# Designing a minibinder for a bacterial TOBE domain protein

The target was a bacterial TOBE domain protein.

Target sequence: MISGSVTRQGIYADKKDICELYIDKDCSHYLPHEHGKKKIININIGTKTYEAGVHETKEGVVWISSVLYERNQKKVKARLVDALAAIGLRKGDPVKIKLNNDGIFSVVR

Starting minibinder: GDYYEDLTLDEARERYLDAREEYYVLLAELAKSGSQRDRYFAEDARLGMEFAERVYERKKAAA

Backbone model:
Amino acid sequence: MISGSVTRQGIYADKKDICELYIDKDCSHYLPHEHGKKKIININIGTKTYEAGVHETKEGVVWISSVLYERNQKKVKARLVDALAAIGLRKGDPVKIKLNNDGIFSVVR
Amino acid sequence: GDYYEDLTLDEARERYLDAREEYYVLLAELAKSGSQRDRYFAEDARLGMEFAERVYERKKAAA
Repeated sequence: MISGSVTRQGIYADKKDICELYIDKDCSHYLPHEHGKKKIININIGTKTYEAGVHETKEGVVWISSVLYERNQKKVKARLVDALAAIGLRKGDPVKIKLNNDGIFSVVR
Repeated sequence: GDYYEDLTLDEARERYLDAREEYYVLLAELAKSGSQRDRYFAEDARLGMEFAERVYERKKAAA
């Protein structure tokens, strides 16, 4: 089980928080990460599966980007804050992520 | 497969523009905080944007 938290970097024009997922340092090895290159995972949040970017800072902090793309033919852009809100998660909340047998991650409560 | 190599030209452009916006957001946060932590976030986002830009430019040249 991968632990992390919903954090904020700024505010969108509609006044919603720009949210990311910070990954606890002892869990960062469970995600693909590379400093300077956004690695891509597939992640289930609620009823949808997304392509999500995984960042790594120079000091080794791993975090998931605020921008998602629905994993379908259209790859519709989505905001992480909206995806998390659909399952009741908001800024400041702890989050759990599991890696499923098919290689797709899932946000769990 | 390689996620970036499989992108269409339009998708690569979108990824670059979105990475650029992400970088600008982090620059704004850095301007407010001045913190070393935010410098590291902005640096990572900048490098990620530059990588996405190279992917986009490569696909554009091949089109």

All structures and binding effects described here were predicted by computation, and none was measured.

## 1. Tyr3Glu and Arg37Leu

The starting binder served as the first parent sequence, the design to beat. Its loop residue Tyr3 lay against target Ile40 and hydrogen-bonded to Glu51, while Arg37, in helix 2, touched target Tyr22.

The variant ranked far lower and could not be placed reliably on the target. Glu3 may have been repelled by target Glu51, although either replacement could have been responsible.

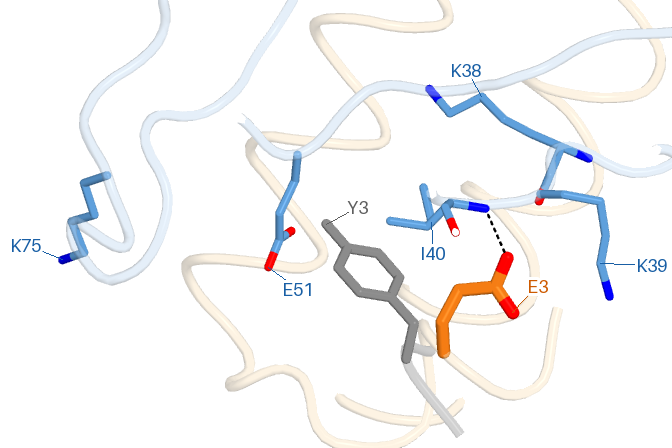
Tyr3Glu near target Ile40 and Glu51, with the old side chain gray, the new one orange and target residues blue. Dashes in these pictures mark polar contacts in a single prediction; some don't hold up in repeat predictions, and the text doesn't count them.

## 2. Glu29Asp and Leu47Gln

Glu29, in helix 1, touched target Gln9. Leu47, in helix 2, covered the target loop at His35 and Gly36.

Predicted binding was greatly reduced, and no dependable complex emerged. Shorter reach at position 29 or lost nonpolar surface at 47 could explain this.

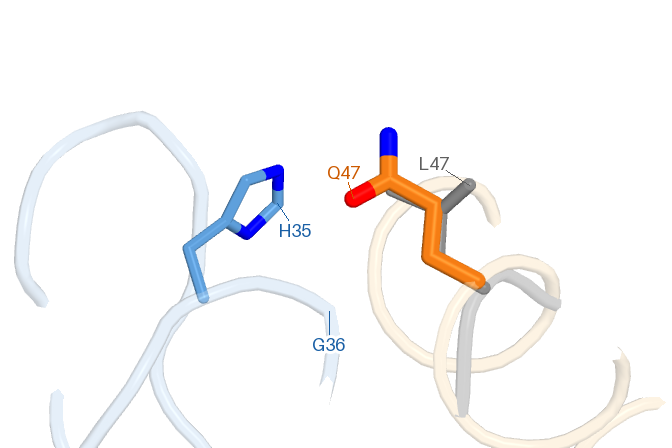
Leu47Gln overlaid on the parent's pose, beside target His35 and Gly36.

## 3. Glu22Asp and Val25Leu

In helix 1, Glu22 formed a salt bridge with target Lys38, hydrogen-bonded to His55 and Ser65, and touched Trp63. Val25 rested on target Ile18.

These conservative replacements ranked far lower, leaving the binding mode uncertain. Aspartate, one carbon shorter, may have missed glutamate's partners, or leucine may have crowded its site.

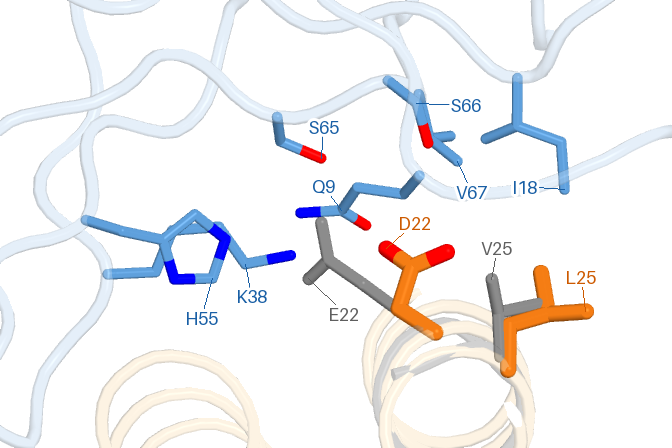
Glu22Asp and Val25Leu overlaid on the parent's pose, near target Ile18, Lys38, His55 and Ser65.

## 4. Arg15Ile, Tyr40Asn and Ala45Leu

Arg15, in helix 1, paired with target Glu51 and touched Tyr69, but lay near the like-charged Lys75. In helix 2, Tyr40 contacted target Lys58 and Glu59, while Ala45 had no consistent partner.

Predicted binding fell sharply. Without a trustworthy structure, the loss could not be traced to any one replacement.

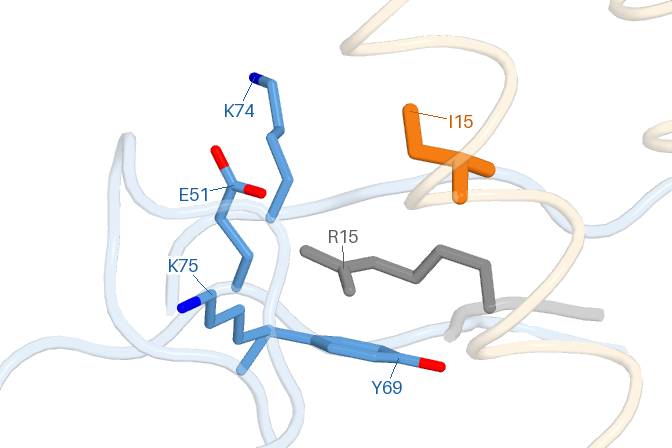
Arg15Ile near target Glu51, Tyr69 and Lys75.

## 5. Glu29Arg, Tyr40Asn and Gly48Asn

Glu29 touched target Gln9, Tyr40 lay along target Lys58 and Glu59, and Gly48, in helix 2, only grazed target Gly36.

This variant ranked far higher and became the parent sequence. Arg29 formed a salt bridge with target Glu20 and hydrogen bonds to Tyr22 and the Arg8 backbone. Asn40 hydrogen-bonded to target Glu59, and Asn48 settled against the target's Gly36–Lys38 loop, bonding to the Lys38 backbone. Together, these polar contacts probably outweighed the loss of Glu22's salt bridge.

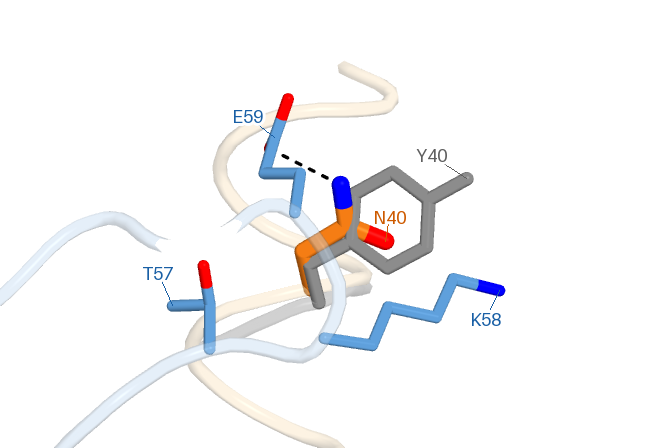
Tyr40Asn beside target Thr57, Lys58 and Glu59.

## 6. Glu11Val and Arg29Val

Glu11, in helix 1, brushed target Lys75. Arg29 bonded to target Arg8, Glu20 and Tyr22.

Predicted binding was reduced. The binder adopted a different pose, with Val11 against target Tyr22, Thr57 and Val61, and Val29 just reaching Lys74. Valine cannot make arginine's polar bonds, which may have helped dislodge the binder.

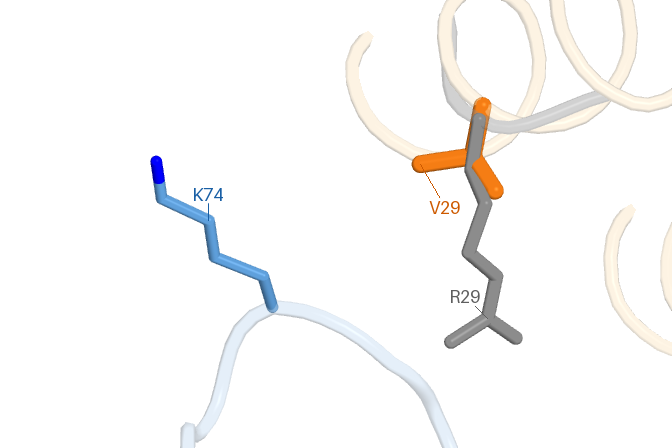
Arg29Val near target Lys74, with the old binder overlaid on the new pose.

## 7. Leu26Lys and Ala45Leu

Leu26, in helix 1, lay against target Gln9 and Trp63. Ala45 still lacked a regular contact.

Predicted binding improved, and both replacements were carried forward. Lys26 kept the Trp63 contact while adding hydrogen bonds to target Gln9 and Tyr22 and a salt bridge to Glu20. Leu45 reached target His55 and Trp63. Lysine probably suited its site by offering both a nonpolar stem and a charged tip, while leucine plausibly filled space beside the aromatic rings.

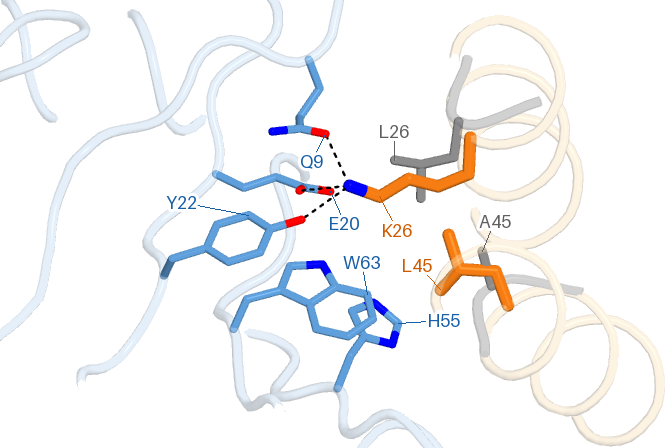
Leu26Lys and Ala45Leu with target Gln9, Glu20, Tyr22, His55 and Trp63.

## 8. Tyr3Trp and Arg15Ile

In this parent, Tyr3 touched target Ile40, and Arg15 hydrogen-bonded to target Tyr69.

Predicted binding was essentially unchanged, so the parent stayed. Trp3 spread across target Lys38, Ile40, Glu51, Tyr69 and Lys75, hydrogen-bonding to Glu51. Ile15 still touched Tyr69 but could not hydrogen-bond to it, and binder Tyr4 and Glu22 lost their bonds to target Lys38. Gains and losses may have cancelled.

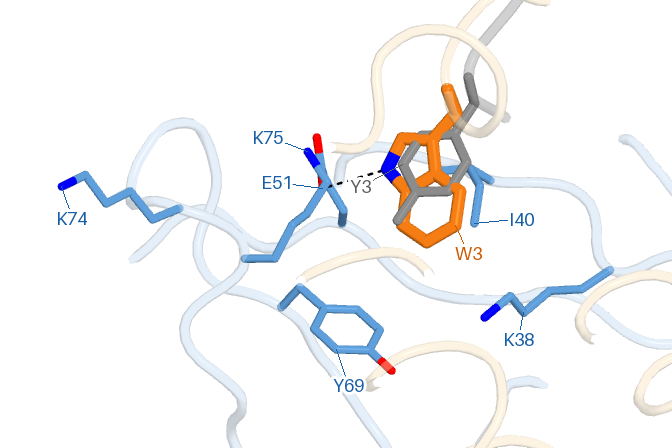
Tyr3Trp among target Lys38, Ile40, Glu51, Tyr69 and Lys75.

## 9. Glu11Lys, Arg15Gln, Glu22Arg and Asn40Phe

Glu11 grazed target Lys75, and Arg15 bonded to target Tyr69. Glu22 engaged target Lys38, His55 and Ser65, though close to the like-charged Glu20. Asn40 hydrogen-bonded to target Glu59.

The variant ranked far lower, with no credible placement. Two charge reversals near target lysines offered one explanation, but four simultaneous replacements obscured the cause.

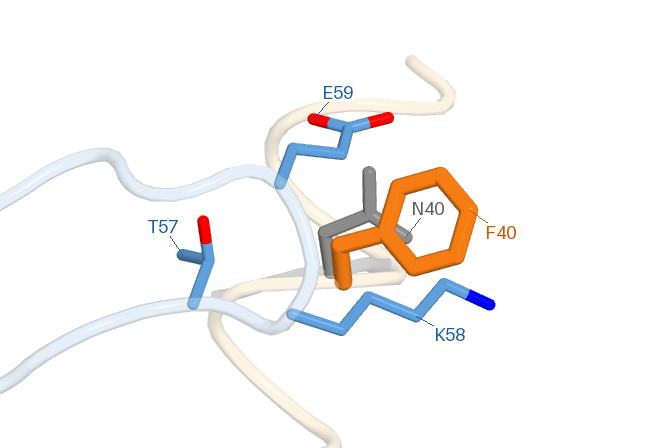
Asn40Phe overlaid on the parent's pose, beside target Thr57, Lys58 and Glu59.

## 10. Tyr4Lys and Glu11Arg

The loop residue Tyr4 leaned on target Lys37 and hydrogen-bonded to the Lys38 backbone. Glu11 sat just within reach of target Lys75.

Predicted binding dropped steeply, and the pose was unresolved. Both replacements put positive charge where target lysines had been close, so repulsion was plausible.

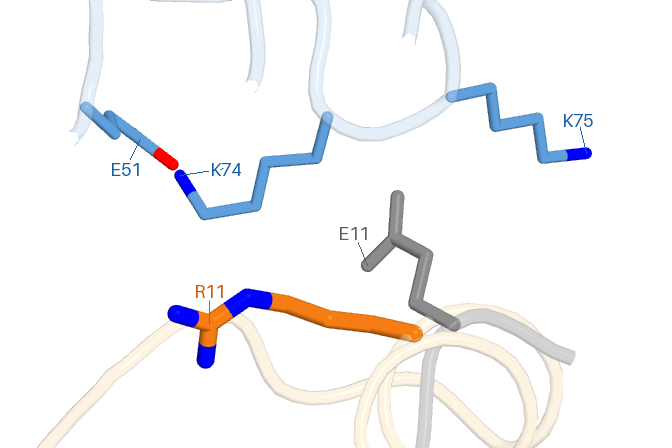
Glu11Arg overlaid on the parent's pose, near target Glu51, Lys74 and Lys75.

## 11. Tyr3Trp, Glu5Asp, Arg15Ile and Tyr16Trp

Tyr3 contacted target Ile40, and Arg15 bonded to target Tyr69. Neither Glu5, in the loop, nor Tyr16, in helix 1, consistently touched the target.

The combination ranked higher and became the parent sequence. Trp3 lay against target Ile40, Glu51, Tyr69 and Lys75, hydrogen-bonding to Glu51, and Ile15 rested on Tyr69. Binder Leu7 and Glu11 also packed against target Lys75.

Only Asp5 and Trp16 distinguished this variant from variant 8, yet neither made a lasting target contact. Their benefit may have been indirect, through the binder's own shape; the contacts did not explain it.

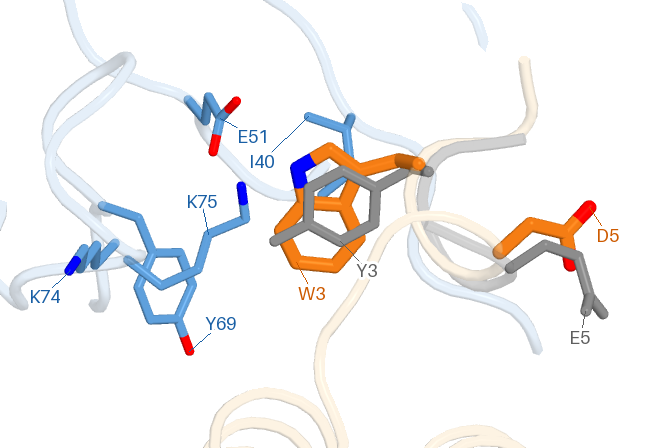
Tyr3Trp and Glu5Asp, with target Ile40, Glu51, Tyr69 and Lys75.

## 12. Tyr4Glu, Leu45Asn and Asn48Ala

Tyr4 touched target Lys37, and both it and Asn48 hydrogen-bonded to the target's Lys38 backbone. Leu45 lay against target His55 and Trp63.

The variant ranked lower. All three new side chains made only glancing contact, suggesting lost packing and backbone bonds as the cause. Even Glu4, near two target lysines, formed no salt bridge.

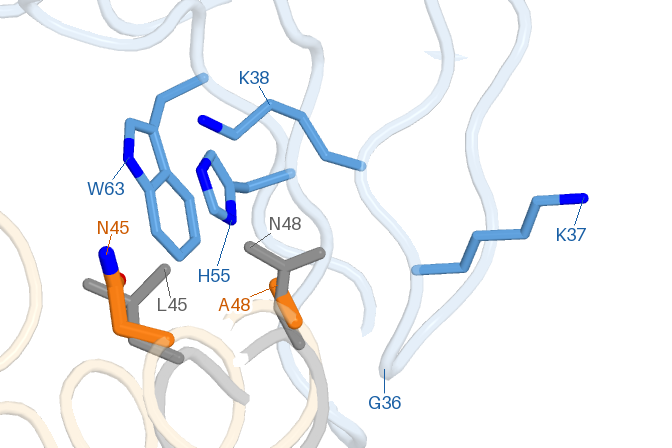
Asn48Ala and Leu45Asn near target Gly36, Lys37, Lys38, His55 and Trp63.

## 13. Leu47Asp and Phe51Tyr

Leu47 covered target His35 and Gly36. Phe51, farther along helix 2, rested on target Lys37.

Predicted binding was reduced. Asp47 hydrogen-bonded to His35 and Tyr51 kept the Lys37 contact, but binder Tyr4 and Glu22 each lost a hydrogen bond. The new bond may not have repaid the cost of stripping water from a charged group.

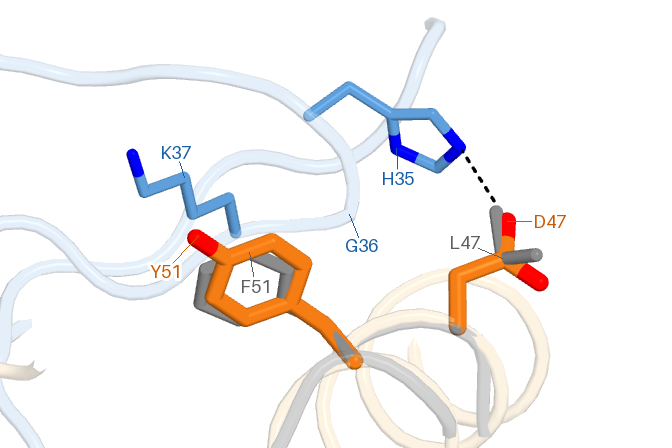
Leu47Asp and Phe51Tyr beside target His35, Gly36 and Lys37.

## 14. Asp44Asn and Leu47Ile

Asp44, in helix 2, hydrogen-bonded to target His35 and the Gly36 backbone and touched Glu56 and Trp63. Leu47 lay on the same target loop.

This pair ranked far lower. The binder shifted, and neither new residue held a target contact. The loop probably depended on aspartate's charge, leucine's shape or both.

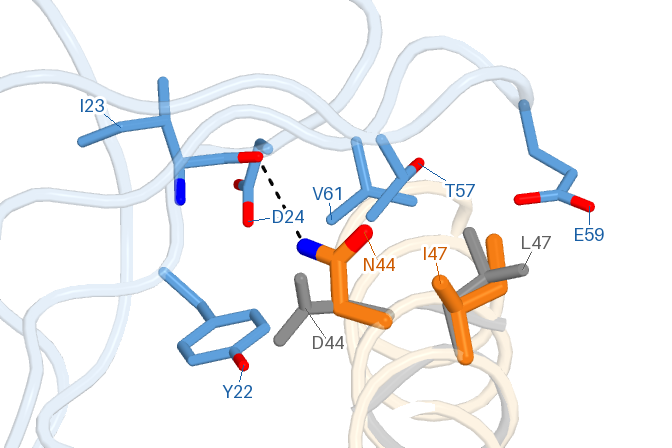
Asp44Asn and Leu47Ile with target Tyr22, Thr57, Glu59 and Val61, the old binder overlaid on the new pose.

## 15. Asp18Ala and Glu22Arg

Asp18, in helix 1, hydrogen-bonded to target Tyr69 and formed a salt bridge with Lys77. Glu22 bonded to target His55 and Ser65, near Glu20.

A large reduction in predicted binding followed, with no convincing complex. Although arginine removed the like-charge pairing with target Glu20, losing both carboxylates probably cost far more.

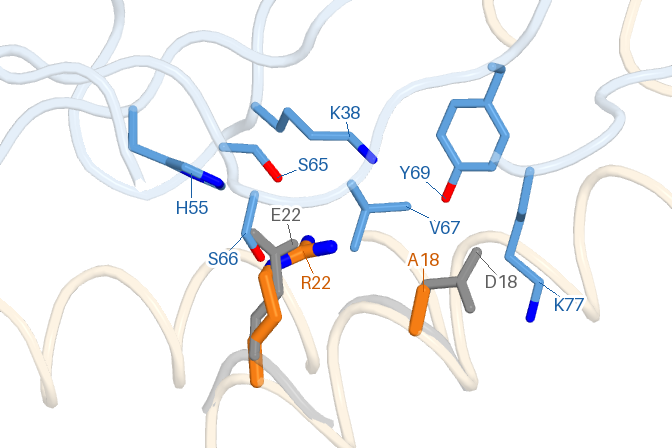
Glu22Arg and Asp18Ala overlaid on the parent's pose, near target His55, Ser65, Tyr69 and Lys77.

## 16. Glu11Asp and Arg29Ser

Glu11 lay against target Lys75, while Arg29 touched and hydrogen-bonded to target Gln9.

The variant ranked far lower. Asp11 retained its contact, but Ser29 scarcely reached Gln9, and binder Val25 lost contact with it too. Serine's shortness was the likelier cause, although it was not tested alone.

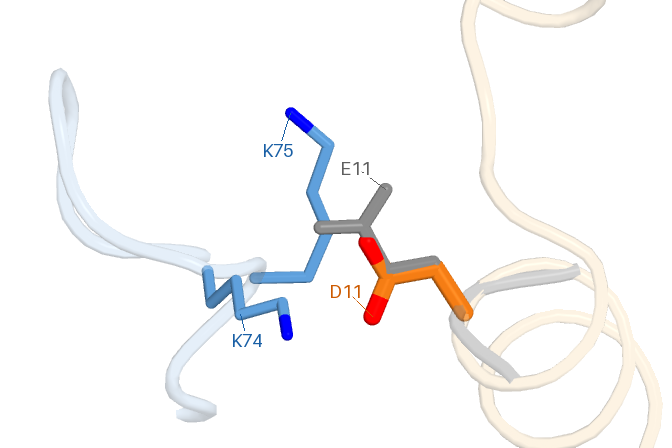
Glu11Asp near target Lys74 and Lys75.

## 17. Asp18Gln and Asp44His

Asp18 held target Tyr69 and Lys77, and Asp44 held target His35 and Gly36.

Predicted binding was greatly reduced, and no reliable pose remained. Both replacements removed negative charge and added bulk, which probably disrupted these closely fitted polar sites.

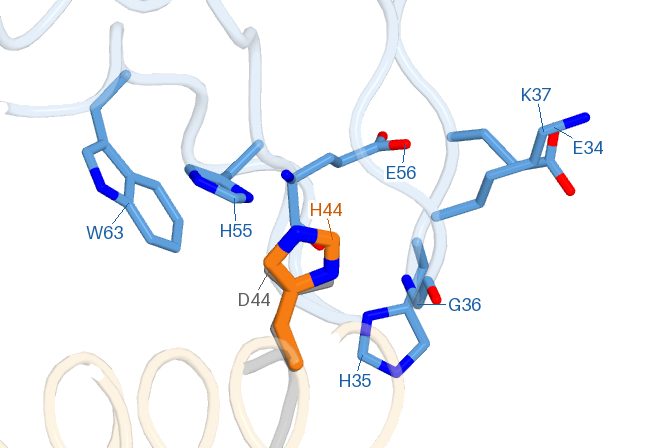
Asp44His overlaid on the parent's pose, near target His35, Gly36, Glu56 and Trp63.

## What the predictions favored

Variant 11 was the best design, retaining the replacements from variants 5 and 7. It ranked far higher than the start and had a confidently predicted interface.

Final sequence: GDWYDDLTLDEAREIWLDAREEYYVKLARLAKSGSQRDRNFAEDLRLNMEFAERVYERKKAAA

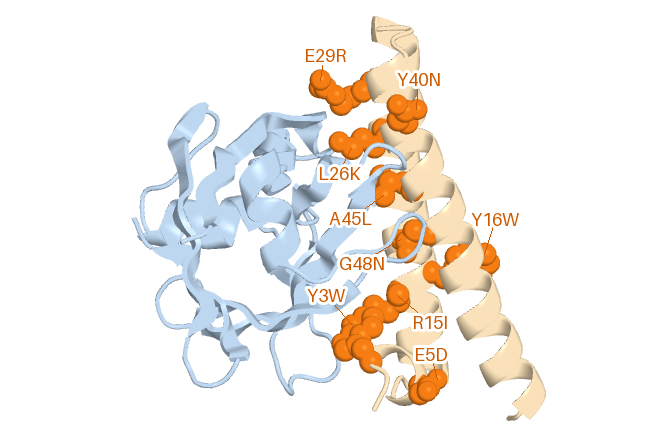
The final complex, with the target pale blue, the binder pale orange and side chains that differ from the start as orange spheres.

Because replacements always came in groups, preferences at single positions remained inferences. The predictions favored acidic binder residues at three polar sites: Asp18 for target Tyr69 and Lys77, Glu22 for target His55 and Ser65, and Asp44 for target His35 and Gly36. They favored long, basic Lys26 and Arg29 near target Gln9 and Glu20, and the amides Asn40 and Asn48 for target Glu59 and the Lys38 backbone.

Larger side chains supplied the packing. Binder Trp3 and Ile15 met target Tyr69, Phe41 and Leu45 met target Trp63, and Tyr4, Leu47 and Phe51 covered the target's His35–Lys38 loop.

The predictions argued against positive charge at binder positions 4, 11 and 22, short side chains at 29, polar ones at 45 and 47, and altering the acids at 18, 22 and 44, even conservatively.